Scientist: The target is a tetratricopeptide repeat protein from the Bacteroidota/Chlorobiota group: MKFALLLLTAALLVSSCSEPKADADKMKQALALVDSGSYQEGLSQLEEMAKASPNDQALKVSLIAAHMKYGHFYMFNDTLSPKEKYPNALKHYRAVLKLDPNIQEAKDNAKQIEDIYAMMGRPVPEV

The starting minibinder is: MIDYESMSNDELEDALDRDFDGFIAIARSGKPGSGPGRAELRRLLRETERITAVLEKHRRDEANQ

Colleague: All structures and binding outcomes here are computed, with none tested experimentally.

Scientist: Does F20->L + D21->N + F23->L + I24->R make this a better or worse binder?

Colleague: Neither; predicted binding stays comparable, so the starting design remains the current lead. Binder F20 touches target Y86, I113, I116, Y117 and M120, while L20 keeps only I116. The pose shifts, and new hydrogen bonds from binder R24 to target Y86 and Q112 may compensate.

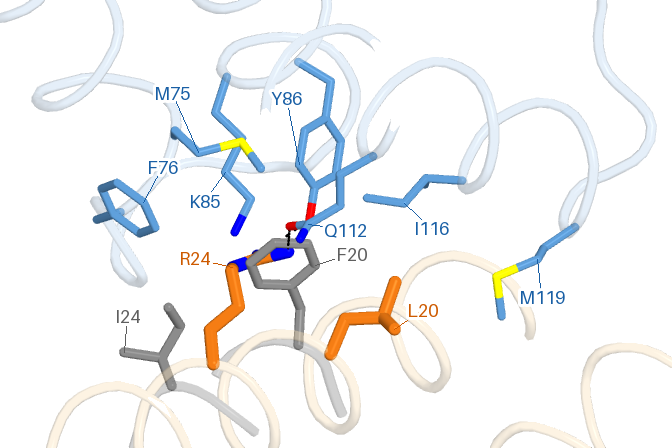
I24->R and F20->L, with the old binder overlaid on the new pose, old side chains gray, new ones orange, and target residues including Y86, Q112 and I116 blue. Dashes in these pictures mark polar contacts in a single prediction; a bond that most other predictions lack is treated as absent in the text.

Scientist: Does D14->E + D19->S + F23->K + I24->F give better affinity than the current lead?

Colleague: No, predicted affinity is far poorer, with no reliable placement. Binder F23 lies against target I116, M119 and M120, a greasy patch that probably suits charged lysine badly.

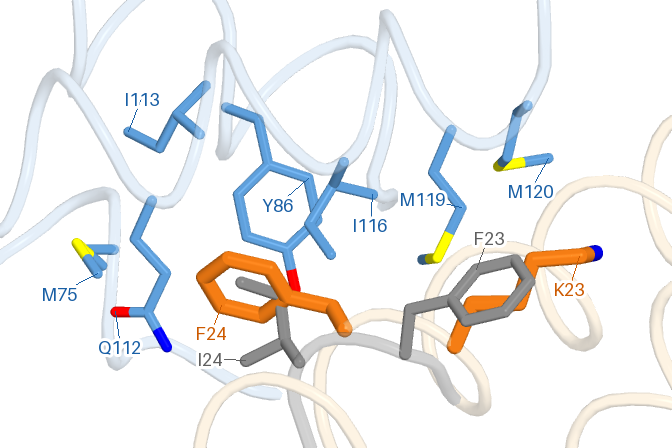
I24->F and F23->K near target Y86, I116, M119 and M120.

Scientist: Is D14->W + D17->L + I24->R + L45->F worth it?

Colleague: Probably not; binding is predicted to fall sharply. Binder D14 and D17 give up salt bridges to target K83 and R122. In the shifted pose, binder F20 also leaves target I113, Y117 and M120.

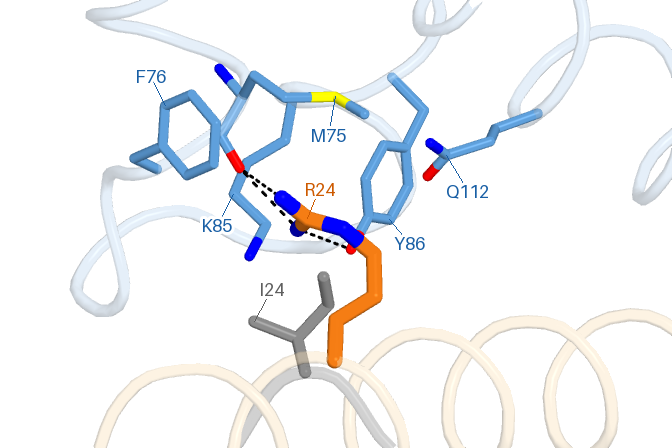
I24->R near target M75, K85 and Y86, with the old binder overlaid on the new pose.

Scientist: Does R18->E + F23->L + I24->M + R28->W lose or gain affinity?

Colleague: It gains predicted affinity and becomes the current lead. On the binder's first helix, M24 trades target I116 for M75 and I113, while W28 reaches beyond target F76 to M75 and N109. Broader packing may help, though no swap is isolated.

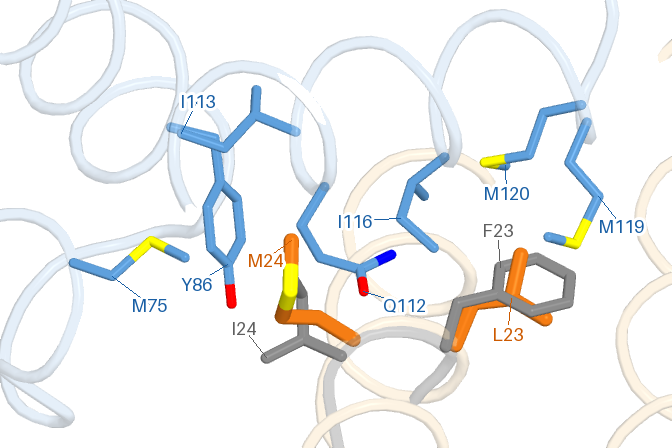
I24->M and F23->L near target M75, Y86, I113 and I116.

Scientist: Is E13->R + D17->E + D21->Y + A27->E deleterious to binding?

Colleague: Yes, severely in the prediction, which finds no dependable pose. Binder D21 pairs with target K85 and hydrogen-bonds to Y86; tyrosine cannot supply that charge, which may contribute.

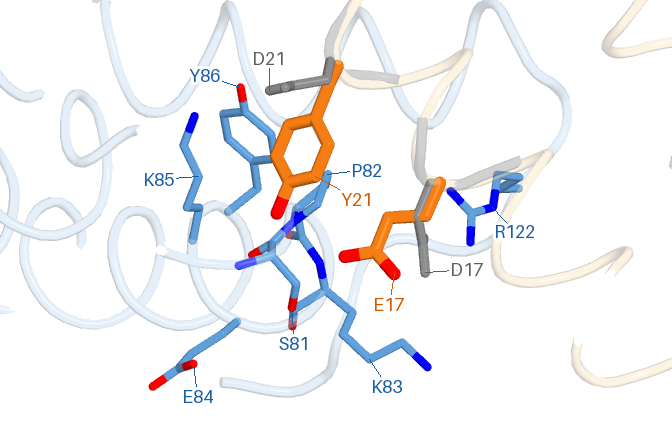
D21->Y and D17->E overlaid on the earlier pose, near target K83, K85, Y86 and R122.

Scientist: True or false: E18->D + F20->Y + M24->K + L41->R would outperform the current lead.

Colleague: False; it is expected to underperform badly, and its placement is uncertain. Binder F20 and M24 both touch target Y86 and I113, where burying a hydroxyl and a charge could be costly.

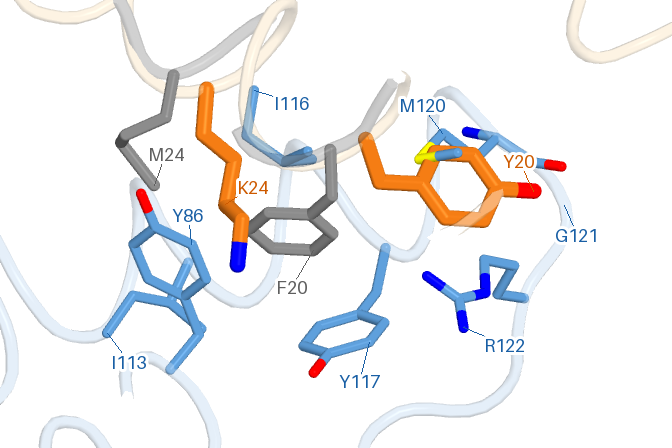
F20->Y and M24->K overlaid on the earlier pose, near target Y86, I113 and Y117.

Scientist: Is the binder better or worse with D14->E + L16->F + L23->K + M24->I?

Colleague: Much worse, by prediction. Binder K23 loses leucine's packing against target I116 and M120. The pose moves, and binder positions 14 and 17 lose their salt bridges to target K83 and R122.

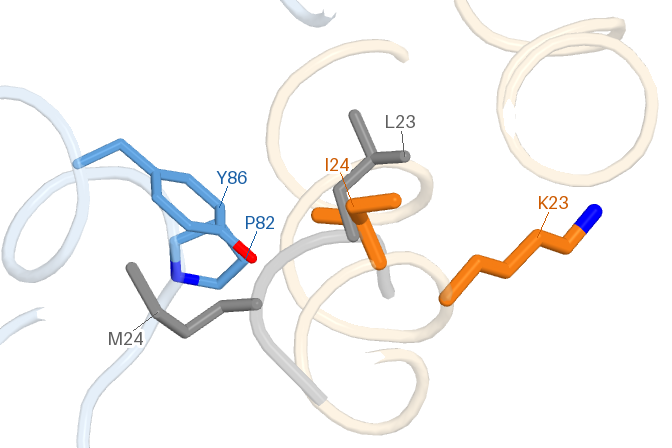
M24->I and L23->K with target P82 and Y86, the old binder overlaid on the new pose.

Scientist: Does D17->S + F20->L + D21->N + L45->I improve affinity?

Colleague: No, computed affinity is far poorer, without a convincing pose. This round removes the acids paired with target R122 and K85 while shrinking binder F20, plausibly weakening charge pairing and packing together.

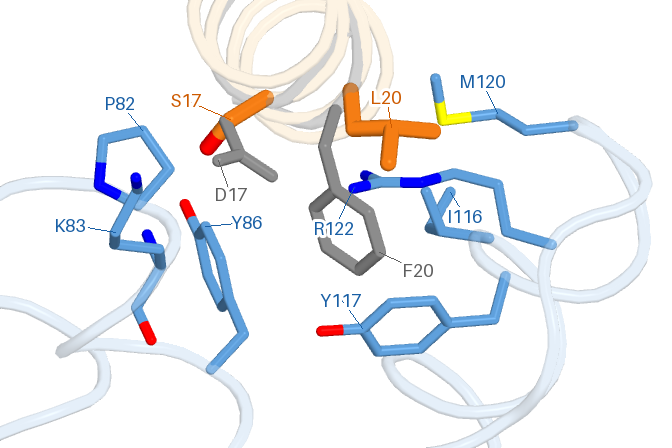
F20->L and D17->S overlaid on the earlier pose, near target P82, Y86 and R122.

Scientist: I'm thinking about D19->I + G22->K + M24->L + T48->V. Worth it?

Colleague: Not for binding; little change is expected, so the current lead stays. Binder I19 settles against target M120, while L24 lacks methionine's contact with target I113. These may offset each other.

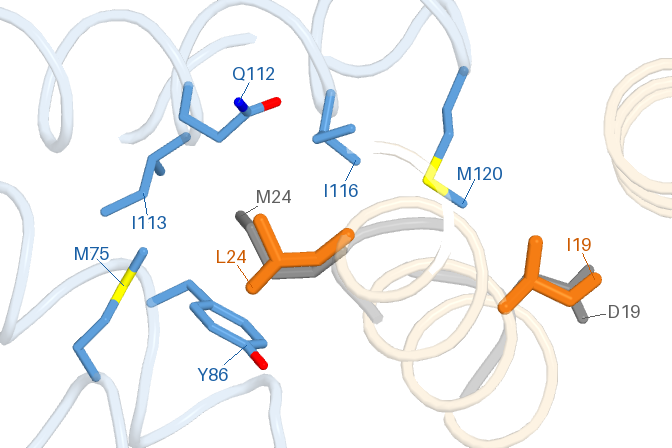
M24->L and D19->I near target M75, Y86, I113 and M120.

Scientist: Does affinity rise or fall with W28->Q + G33->N + T48->V + T52->D?

Colleague: It is predicted to rise, making this the current lead. D52, on the binder's second helix, forms a salt bridge with target R122, while binder E13 and D17 now pair with target K83. That arrangement may outweigh the packing lost as binder Q28 only grazes target M75 and F76.

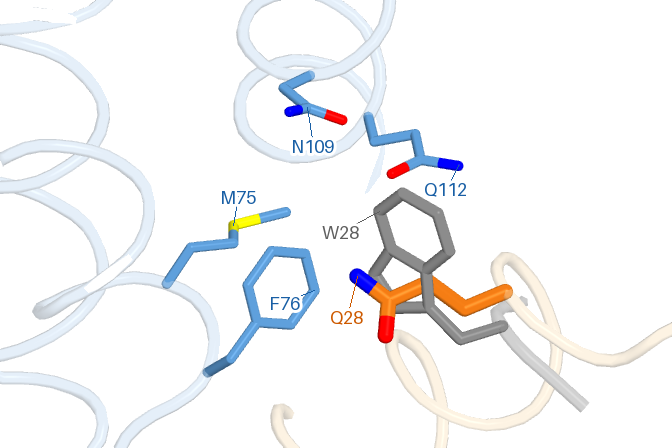
W28->Q near target M75, F76, N109 and Q112.

Scientist: Does E13->A + F20->Y + L45->V + D52->N harm binding?

Colleague: Yes, the modelled harm is large. Salt bridges to target K83 and R122 disappear as the pose shifts. Binder Y20 lacks phenylalanine's contacts with target P82 and Y117, and the shorter V45 loses target M119.

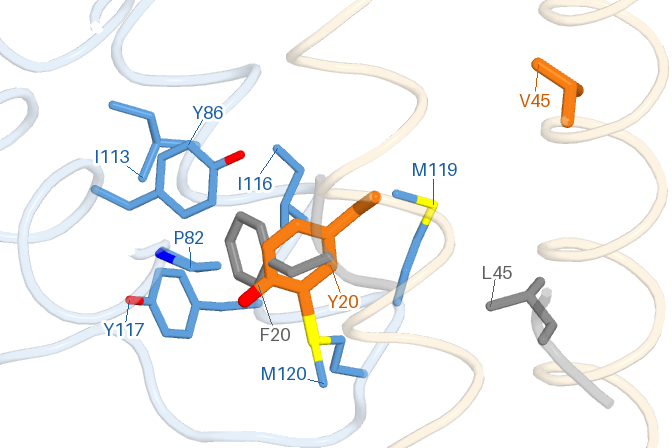
F20->Y and L45->V near target P82, Y86, Y117 and M119.

Scientist: True or false: E18->R + D19->I + A27->L + R59->E would beat the current lead.

Colleague: True, it is predicted to bind better and takes over. Where alanine only brushes target Q112 and I116, binder L27 rests against both, with a backbone hydrogen bond to Q112. Neighboring binder Q28 gains hydrogen bonds to target N109 and Q112. This closer fit may explain the gain, though the swaps come together.

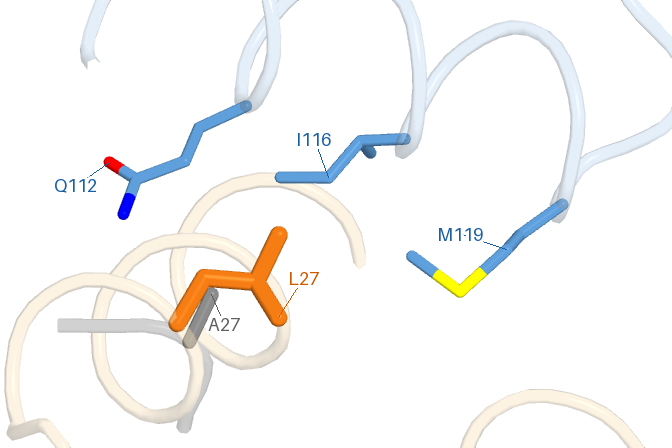
A27->L near target Q112, I116 and M119.

Scientist: Would D17->N + F20->Y + M24->L + Q28->E make a better or worse binder?

Colleague: A far worse one, by prediction, with no trustworthy pose. Binder position 17 loses the charge that pairs with target K83, and position 20 brings a hydroxyl to largely nonpolar packing. The cause remains unresolved.

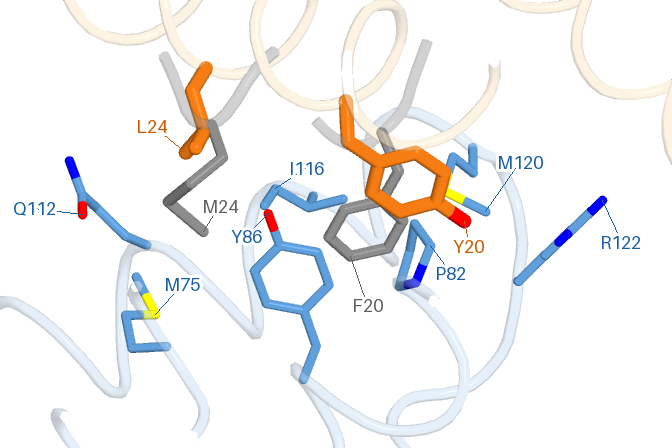
F20->Y and M24->L near target M75, Y86, I116 and M120.

Scientist: Does F20->M + M24->S + Q28->T + D52->I give better affinity?

Colleague: No, expected affinity drops steeply, and no clear pose emerges. Serine probably cannot match binder M24's reach across target M75, Y86 and I113, and isoleucine cannot replace binder D52's salt bridge.

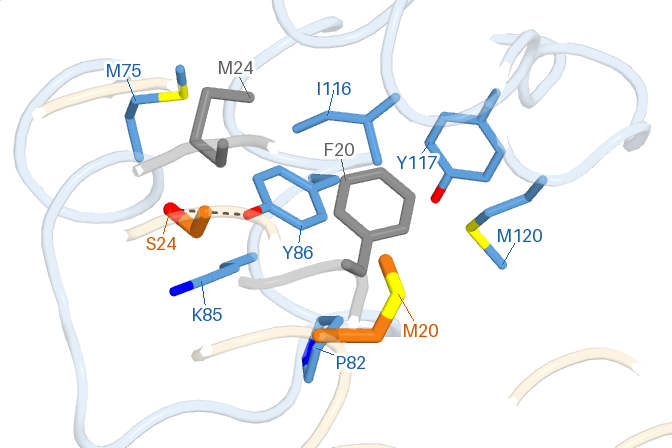
F20->M and M24->S near target M75, Y86, I116 and Y117.

Scientist: Is F20->L + M24->R + L27->A + Q28->R worth making?

Colleague: Probably not; a large loss is predicted. Binder positions 27 and 28 lose their packing and hydrogen bonds around target Q112. Binder R24 also sits near positive target K85, but it does so in the first round's tie too, so repulsion alone seems insufficient.

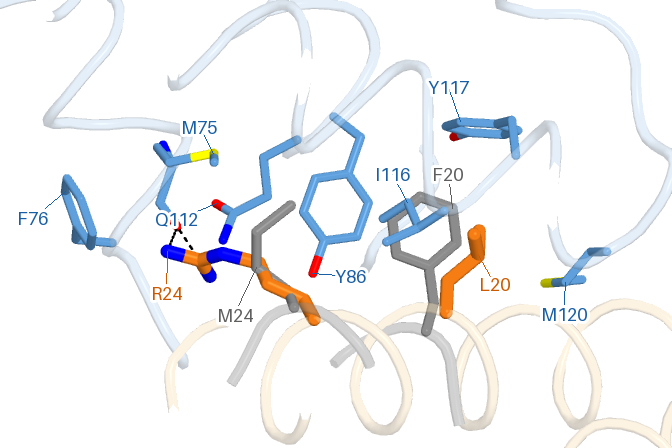
M24->R and F20->L near target M75, F76, Y86 and I116.

Scientist: Does D17->N + L23->M + Q28->R + L45->Q gain or lose affinity?

Colleague: Neither, as modelled, so the current lead stays. Binder N17 loses the bridge to target K83, but R28 preserves hydrogen bonds to target N109 and Q112. Binder M23 reaches target M119 and binder Q45 hydrogen-bonds to that residue's backbone, perhaps compensating.

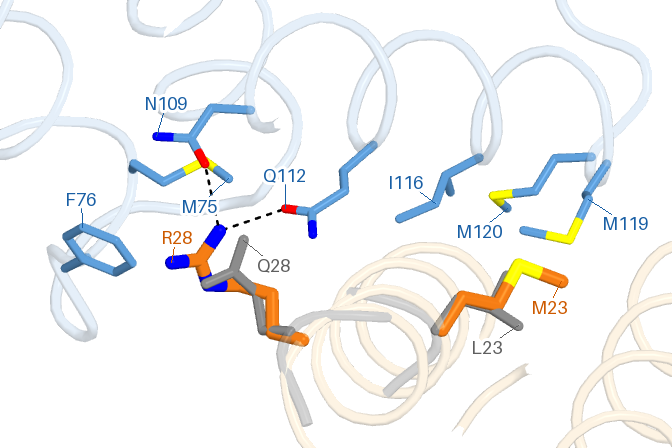
Q28->R and L23->M near target F76, N109, Q112 and M119.

Scientist: Is E13->I + L16->D + D17->S + D52->F deleterious?

Colleague: Yes, strongly so in the prediction. Both acids paired with target K83 are gone. Binder D16 takes over target R122 from binder D52, but sacrifices leucine's packing against target M120.

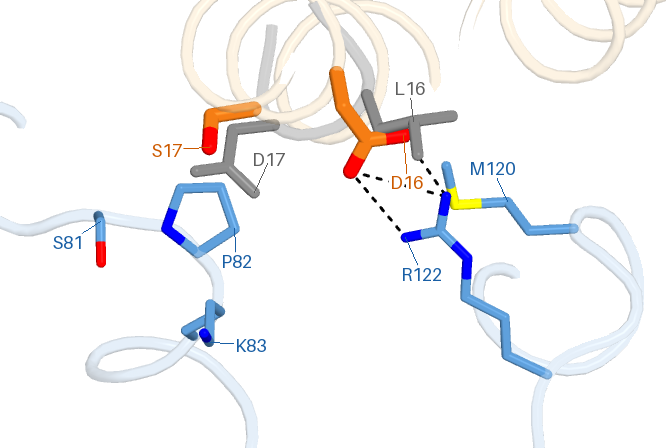
D17->S and L16->D near target P82, K83, M120 and R122.

Scientist: True or false: E13->R + F20->Y + Q28->P + D52->I would outperform the current lead.

Colleague: False; predicted binding is far weaker, with no settled pose. The swaps remove acids facing target K83 and R122, and proline may distort the binder's first helix.

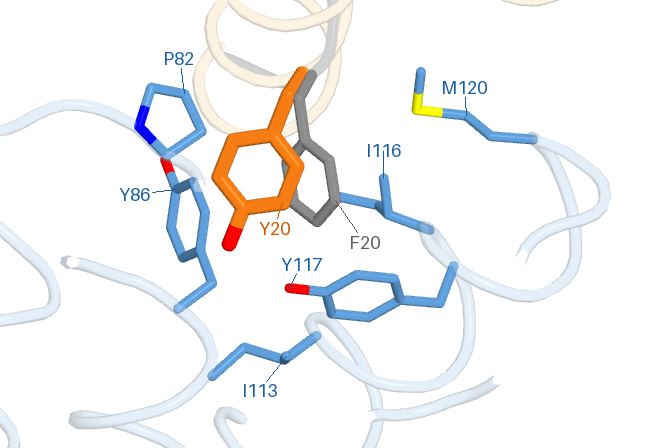
F20->Y overlaid on the earlier pose, near target Y86, I116, Y117 and M120.

Scientist: Is D17->N + F20->L + L45->E + D52->V worthwhile?

Colleague: Probably not; binding is expected to fall greatly. Binder L20 keeps phenylalanine's partners, but N17 and V52 cannot form salt bridges, and E45 scarcely reaches target M119. Since N17 also appears in a tied round, the other swaps may matter more.

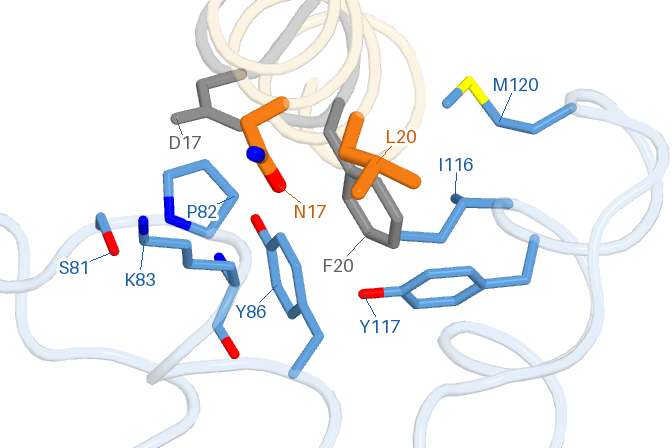
F20->L and D17->N near target P82, K83, Y86 and M120.

Scientist: Which design is best overall?

Colleague: The one from round twelve, which builds on rounds four and ten and is predicted to bind far better than the start: MIDYESMSNDELEDALDRIFDGLMAILQSGKPNSGPGRAELRRLLREVERIDAVLEKHERDEANQ

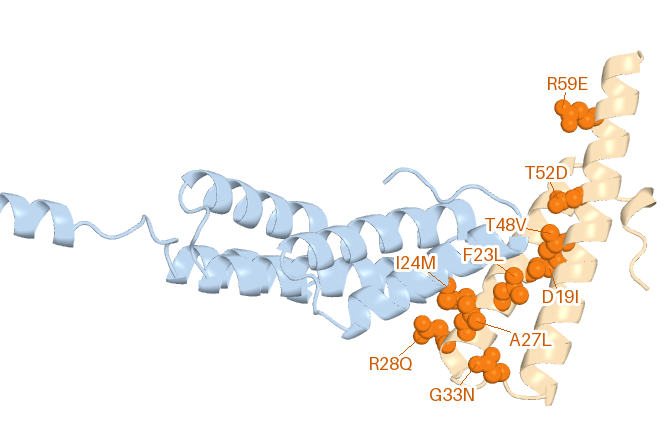
The final complex, with the target pale blue, the binder pale orange, and side chains that differ from the start as orange spheres.

Scientist: What does this target want from a binder?

Colleague: The predictions favor a nonpolar center: binder F20, L23, M24 and L27 covering the surface around target Y86 and I116, with binder L16, L45 and V48 against target M119 or M120. Around it, they favor acids, with binder E13 and D17 facing target K83, D21 facing target K85, and D52 facing target R122. Binder position 28 suits a side chain that hydrogen-bonds to target N109 and Q112.

They disfavor tyrosine at binder position 20, lysine at 23, and replacing E13 or D52. Every round with one of those swaps fares far worse in the predictions, though always alongside other changes.